How can a small protein hold on to a surface where charged side chains, exposed backbone and nonpolar patches lie side by side? This site on serine acetyltransferase poses that problem, since any polar group a binder buries needs a partner to replace the water it loses.

The target sequence: MFENIRADLRAYAGDWGAQGFWVMVVYRFGRWRYGVRPALLRKLFSFIYKVLFKLVQIVTGIELPCEVVVGRNFVIDHFGGIVISGYAQFGDDCRIRNGVVVGLKNVSEPIAPVMGNNVDIGAGAKVLGNIRIGNNVVIGANAVVLIDVPDDSVAVGVPATIKKRKYAESREFS

The starting design, a 66-residue minibinder with two helices joined by a long loop: ETYEEAKKRAEEAQKELARFRQENGYDFDGFDPPDDFDFDEQDKLEKRVREAFERVNELEYKIQNQ

All structures and binding outcomes here are computed, and none comes from an experiment. Each round mutates the working design, meaning the best binder so far, and its mutations are kept only if they improve on it.

Q: Binder Arg21 hydrogen-bonds to the backbone of target Glu67 and Gly86 and rests on Tyr87, while binder Phe53 covers target Val114, Met115 and Arg132. What comes of changing arginine 21 to glutamine and phenylalanine 53 to tryptophan?

A: The pair is expected to hurt and is dropped. The binder cannot be placed reliably, so there are no contacts to explain the loss.

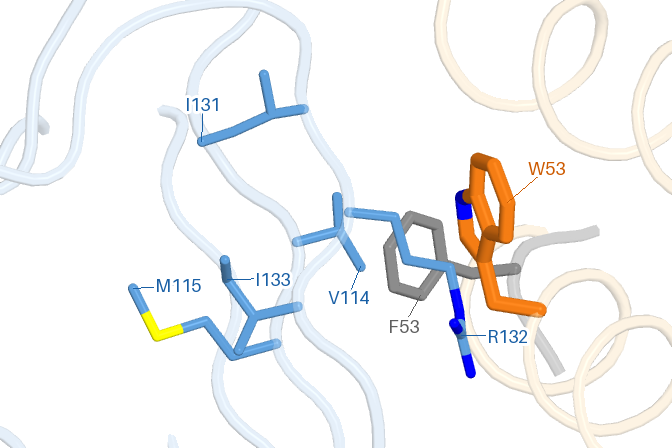
Phenylalanine 53 to tryptophan beside target Val114, Met115 and Arg132, with the old side chain gray, the new one orange and the target blue. The close-ups each come from a single predicted structure, whose polar contacts are dashed; the text follows the consensus of the predictions, so the two can differ.

Q: Binder Tyr3 only grazes target Arg132, and binder Gly25 has no lasting contact. What about tyrosine 3 to leucine with glycine 25 to leucine?

A: Predicted binding is about the same. Neither leucine settles against the target, and the starting design stays.

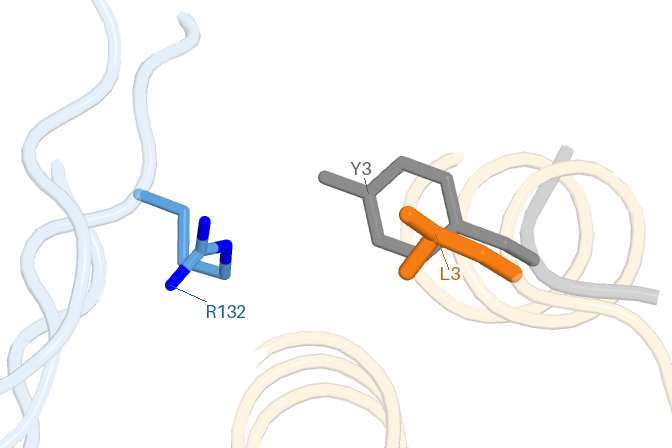
Tyrosine 3 to leucine, with target Arg132.

Q: Binder Lys15 lies against target Ile111, binder Phe28 against target Tyr87 and Pro110, and binder Asp29 has no steady partner. How do lysine 15 to arginine, phenylalanine 28 to glycine and aspartate 29 to lysine fare?

A: This variant is predicted to bind more tightly and becomes the working design. Arg15 keeps target Ile111 and adds a salt bridge to Glu109. Gly28 and Lys29 make no steady contact, but binder Phe31 moves from target Tyr49 and Lys50 to Tyr34. Either the charge pair or the rearranged loop could account for the gain.

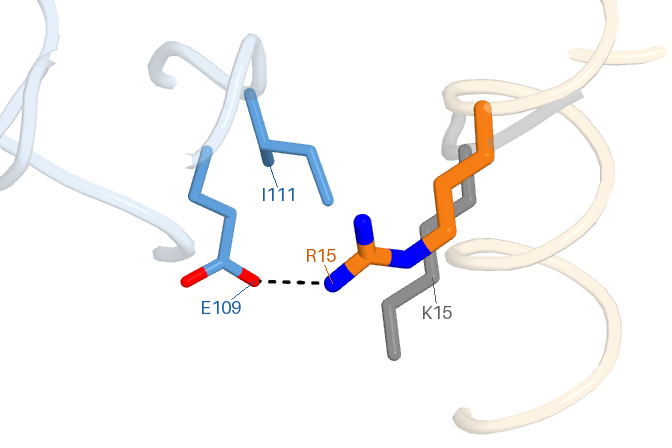
Lysine 15 to arginine, with target Glu109 and Ile111.

Q: Binder Phe31 now meets target Arg33, Tyr34 and Glu67, while binder Asp32 and Asp35 pair with target Lys50 and Lys43. What follows from phenylalanine 31 to glutamate, aspartate 32 to histidine and aspartate 35 to tyrosine?

A: The two designs are level by the score. Glu31 pairs with target Lys54, His32 brushes target Lys50, and Tyr35 lies along target Lys43, Ser46 and Phe47. The loop seems to trade one set of contacts for a comparable one.

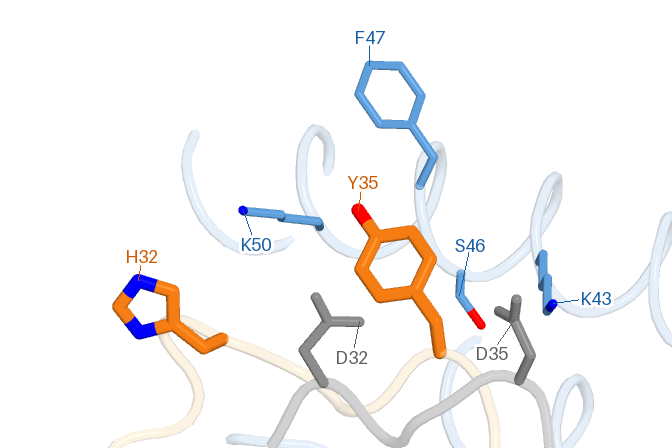
Aspartate 35 to tyrosine and aspartate 32 to histidine near target Lys43, Ser46, Phe47 and Lys50, with the old binder overlaid on the new pose.

Q: Binder Arg21 bonds to the backbone of target Glu67 and Gly86, but sits near the target's like-charged Arg31. What does arginine 21 to alanine do?

A: It is predicted to bind more weakly. Ala21 scarcely reaches target Tyr87, and its methyl group cannot donate hydrogen bonds. Those bonds apparently outweigh the nearby repulsion.

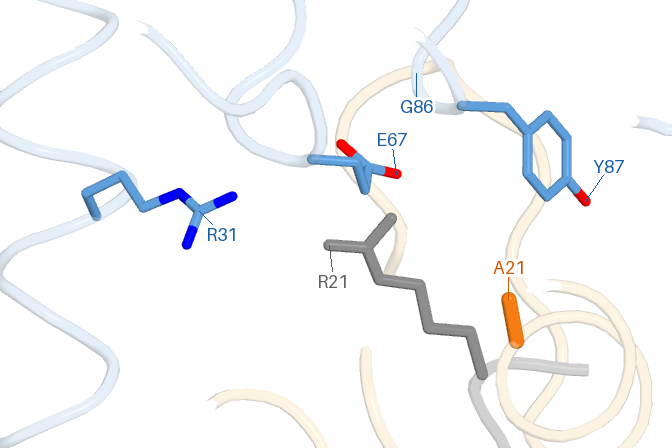
Arginine 21 to alanine, with target Arg31, Glu67, Gly86 and Tyr87.

Q: Binder Tyr26, in the loop, hydrogen-bonds to target Glu67 and leans on Tyr87. How does tyrosine 26 to phenylalanine compare?

A: It is inferior by the score. The ring lies on target Glu67, Gly86 and Tyr87, but the hydrogen bond is gone, as is one from binder Glu11 to target Asn130. The hydroxyl may matter when a ring sits here, though the fourth round lost both bonds without penalty.

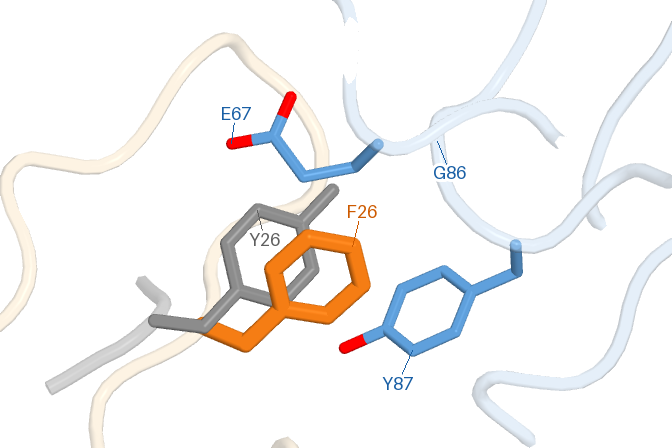
Tyrosine 26 to phenylalanine, with target Glu67, Gly86 and Tyr87.

Q: Binder Tyr3 skims target Arg132, binder Asp32 pairs with target Lys50, and binder Phe53 covers target Val114 and Arg132. What of tyrosine 3 to phenylalanine, aspartate 32 to phenylalanine and phenylalanine 53 to tyrosine?

A: Together they are expected neither to help nor to hurt. Phe3 and Tyr53 keep the same neighbours, while Phe32 spreads over target Ser46, Phe47 and Lys50, perhaps offsetting the lost salt bridge.

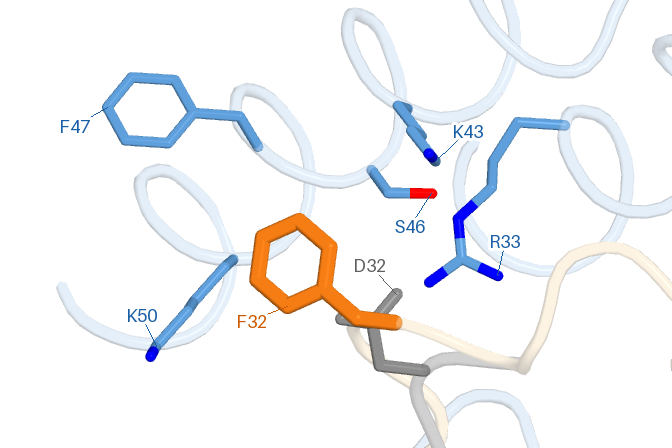
Aspartate 32 to phenylalanine, with target Ser46, Phe47 and Lys50.

Q: In the binder's second helix, Phe39 touches target Tyr34 and Val56 touches target Arg132. What happens with phenylalanine 39 to proline and valine 56 to alanine?

A: The result is superior by the score, and both mutations are kept. Ala56 loses its contact, but Pro39 fits against target Tyr34 and Gly35. Binder Phe37 also reaches target Tyr34, and the backbone of binder Pro34 bonds to target Arg42. Proline may steady the junction of loop and helix, although its effect is not isolated.

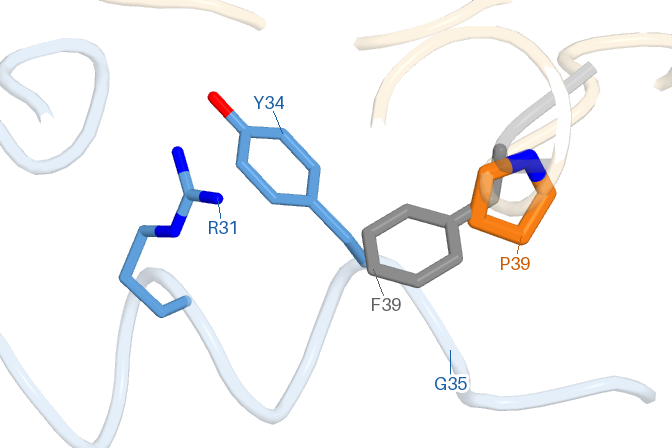
Phenylalanine 39 to proline, with target Arg31, Tyr34 and Gly35.

Q: Binder Glu11 bonds to target Asn130, binder Leu17 grazes target Gln89, and binder Phe37 rests on target Tyr34. How do glutamate 11 to aspartate, leucine 17 to arginine and phenylalanine 37 to leucine perform?

A: Predicted binding hardly moves. Asp11 and Leu37 keep those partners, and Arg17 bonds to target Gln89 and the Tyr87 backbone. Lost bonds elsewhere, and Asp11's closeness to target Glu109, may cancel the additions.

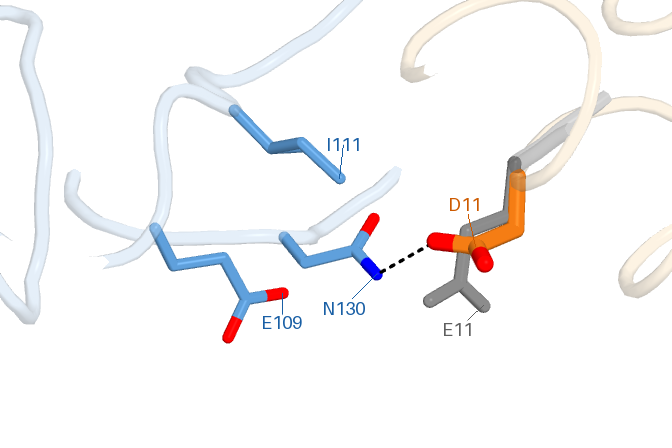
Glutamate 11 to aspartate, with target Glu109, Ile111 and Asn130.

Q: Binder Glu46 and Glu60 form salt bridges with target Arg31 and Arg132, respectively. What is the effect of glutamate 46 to arginine with glutamate 60 to aspartate?

A: The design is predicted to bind far more weakly. Asp60 retains its bridge, whereas Arg46 puts a positive charge beside target Arg31. Turning attraction into repulsion is the likelier cause.

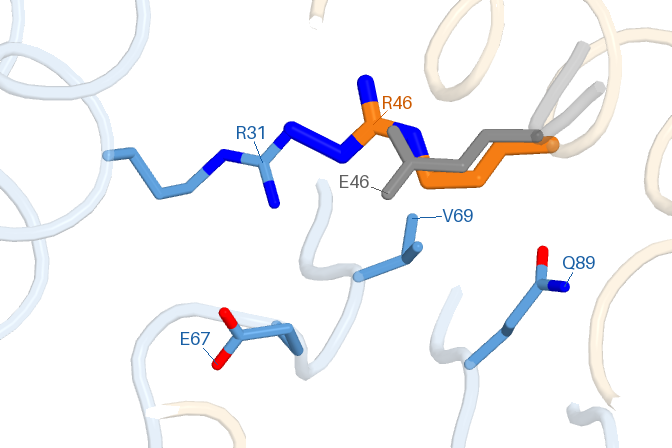
Glutamate 46 to arginine, with target Arg31 and Val69.

Q: Ala10, on the binder's first helix, has no steady contact with the target. What does alanine 10 to leucine bring?

A: It is expected to help and joins the working design. Leu10 reaches target Arg132, and the backbone of binder Gly30 gains bonds to target Arg33 and Glu67. The longer side chain plausibly covers the nonpolar stem of Arg132.

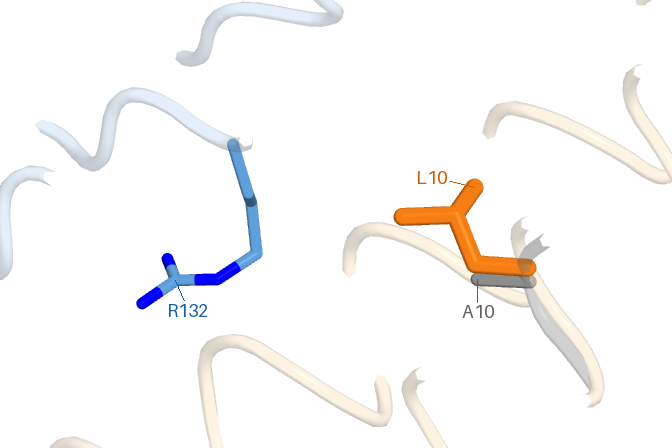
Alanine 10 to leucine, with target Arg132.

Q: Binder Tyr3 now bonds to target Arg132, binder Gly30 makes those backbone bonds, and binder Pro33 sits on target Tyr34 and Arg42. What about tyrosine 3 to asparagine, glycine 30 to asparagine and proline 33 to valine?

A: By the score, little changes. Asn3 lets go and Asn30 only brushes target Lys50, but Val33 keeps proline's partners. A new contact from binder Gln42 to target Tyr34 may compensate.

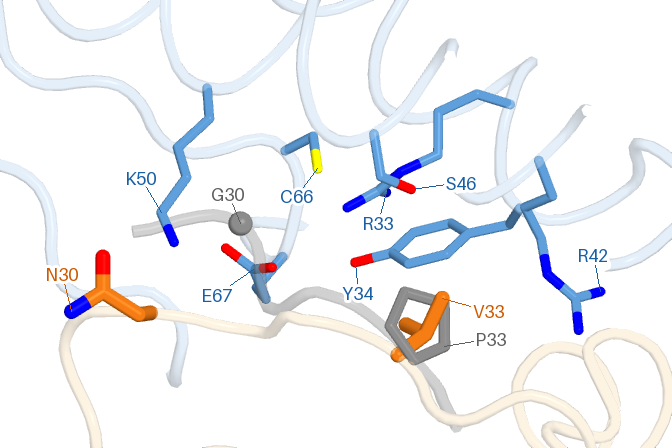
Proline 33 to valine and glycine 30 to asparagine, with target Arg33, Tyr34, Arg42, Lys50 and Glu67.

Q: Binder Gln22 skims target Tyr87 and Pro110, while binder Asp35 meets target Ala39, Arg42 and Lys43. Where do glutamine 22 to isoleucine and aspartate 35 to lysine lead?

A: No real change in binding is predicted. Ile22 stays marginal, and Lys35 loses the bridge to target Lys43 but keeps the other contacts. That bridge probably contributes little.

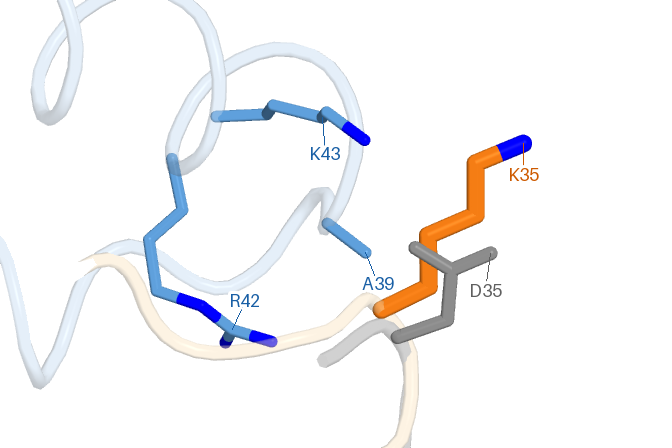
Aspartate 35 to lysine, with target Ala39, Arg42 and Lys43.

Q: Binder Glu11 meets target Ile111 and Asn130, binder Tyr26 meets target Glu67, Gly86 and Tyr87, and binder Asn57 bonds to target Arg132 and Asp151. How do glutamate 11 to leucine, tyrosine 26 to glycine and asparagine 57 to methionine fare?

A: Expected binding is much the same. Leu11 keeps target Ile111, Gly26 loses contact, and Met57 touches only lightly. New packing by binder Lys7 and Lys29 may compensate, but the contacts do not explain why glycine is tolerated at position 26 when phenylalanine is not.

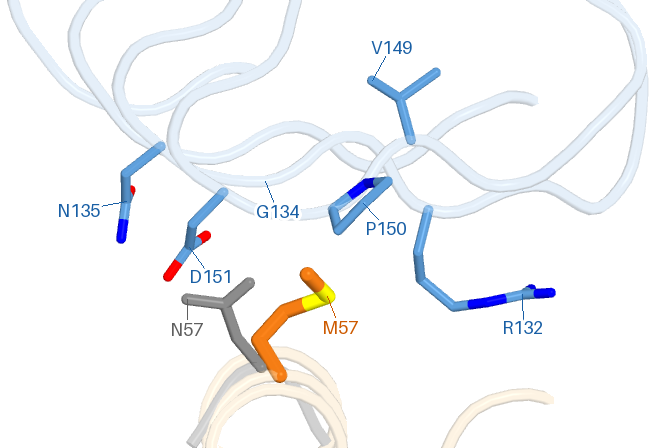
Asparagine 57 to methionine, with target Arg132, Pro150 and Asp151.

Q: Binder Glu11 and Asn57 start with those same partners, and binder Gly30 bonds to target Arg33 and Glu67. What results from glutamate 11 to threonine, glycine 30 to arginine and asparagine 57 to tyrosine?

A: This combination is expected to hurt. Thr11 still bonds to target Asn130, while Arg30 and Tyr57 exchange hydrogen bonds for packing against target Lys50 and Asp151. Earlier rounds shed those bonds harmlessly, so added bulk or charge may be responsible.

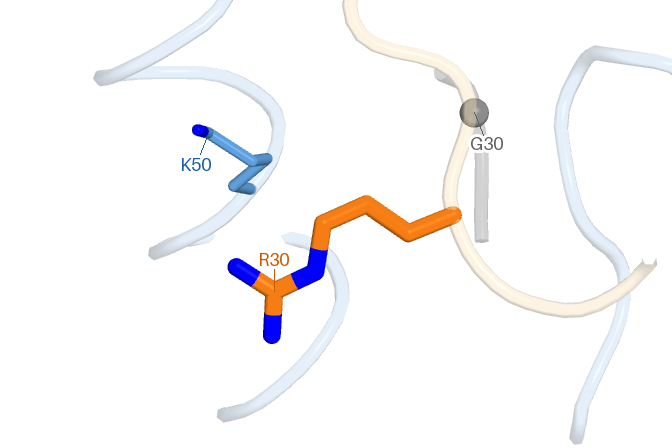
Glycine 30 to arginine near target Lys50, with the old binder overlaid on the new pose.

Q: Binder Phe37 lies on target Tyr34 and Arg42, and binder Glu60 pairs with target Arg132 and touches Pro150. What do phenylalanine 37 to lysine and glutamate 60 to lysine do?

A: The round is a draw by the score. Neither lysine holds the target, suggesting that both old contacts are dispensable and pointing again to position 46 for the earlier large loss.

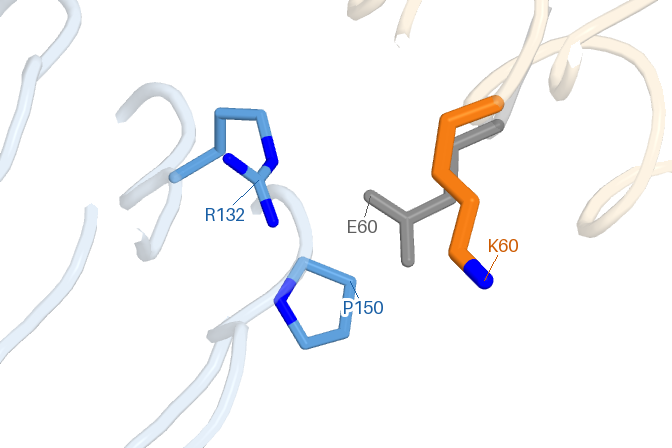
Glutamate 60 to lysine, with target Arg132 and Pro150.

The best design carries Leu10, Arg15, Gly28, Lys29, Pro39 and Ala56. It is predicted to bind far more tightly than the start, with a confidently modelled interface.

Its sequence: ETYEEAKKRLEEAQRELARFRQENGYDGKGFDPPDDFDPDEQDKLEKRVREAFERANELEYKIQNQ

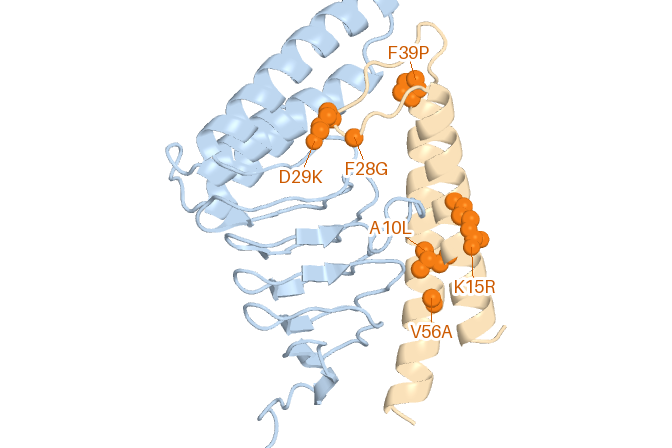
The final complex, with the target pale blue, the binder pale orange and the side chains that differ from the start as orange spheres.

For this target, the predictions favor a binder with arginine at 21 to bond with the backbone of target Glu67 and Gly86, an acidic side chain at 46 facing target Arg31, and leucine at 10 against target Arg132. An aromatic ring at 53, phenylalanine or apparently tyrosine, covers target Val114 and Arg132. Binder Arg15 with Gly28 and Lys29, and Pro39 with Ala56, are favored as groups, both accompanying new loop contacts around target Tyr34.

Binder positions 3, 32, 35, 37 and 60 appear tolerant, so some salt bridges look optional. The predictions argue against a positive charge at 46, a shortened side chain at 21, phenylalanine at 26, and the combination of Thr11, Arg30 and Tyr57.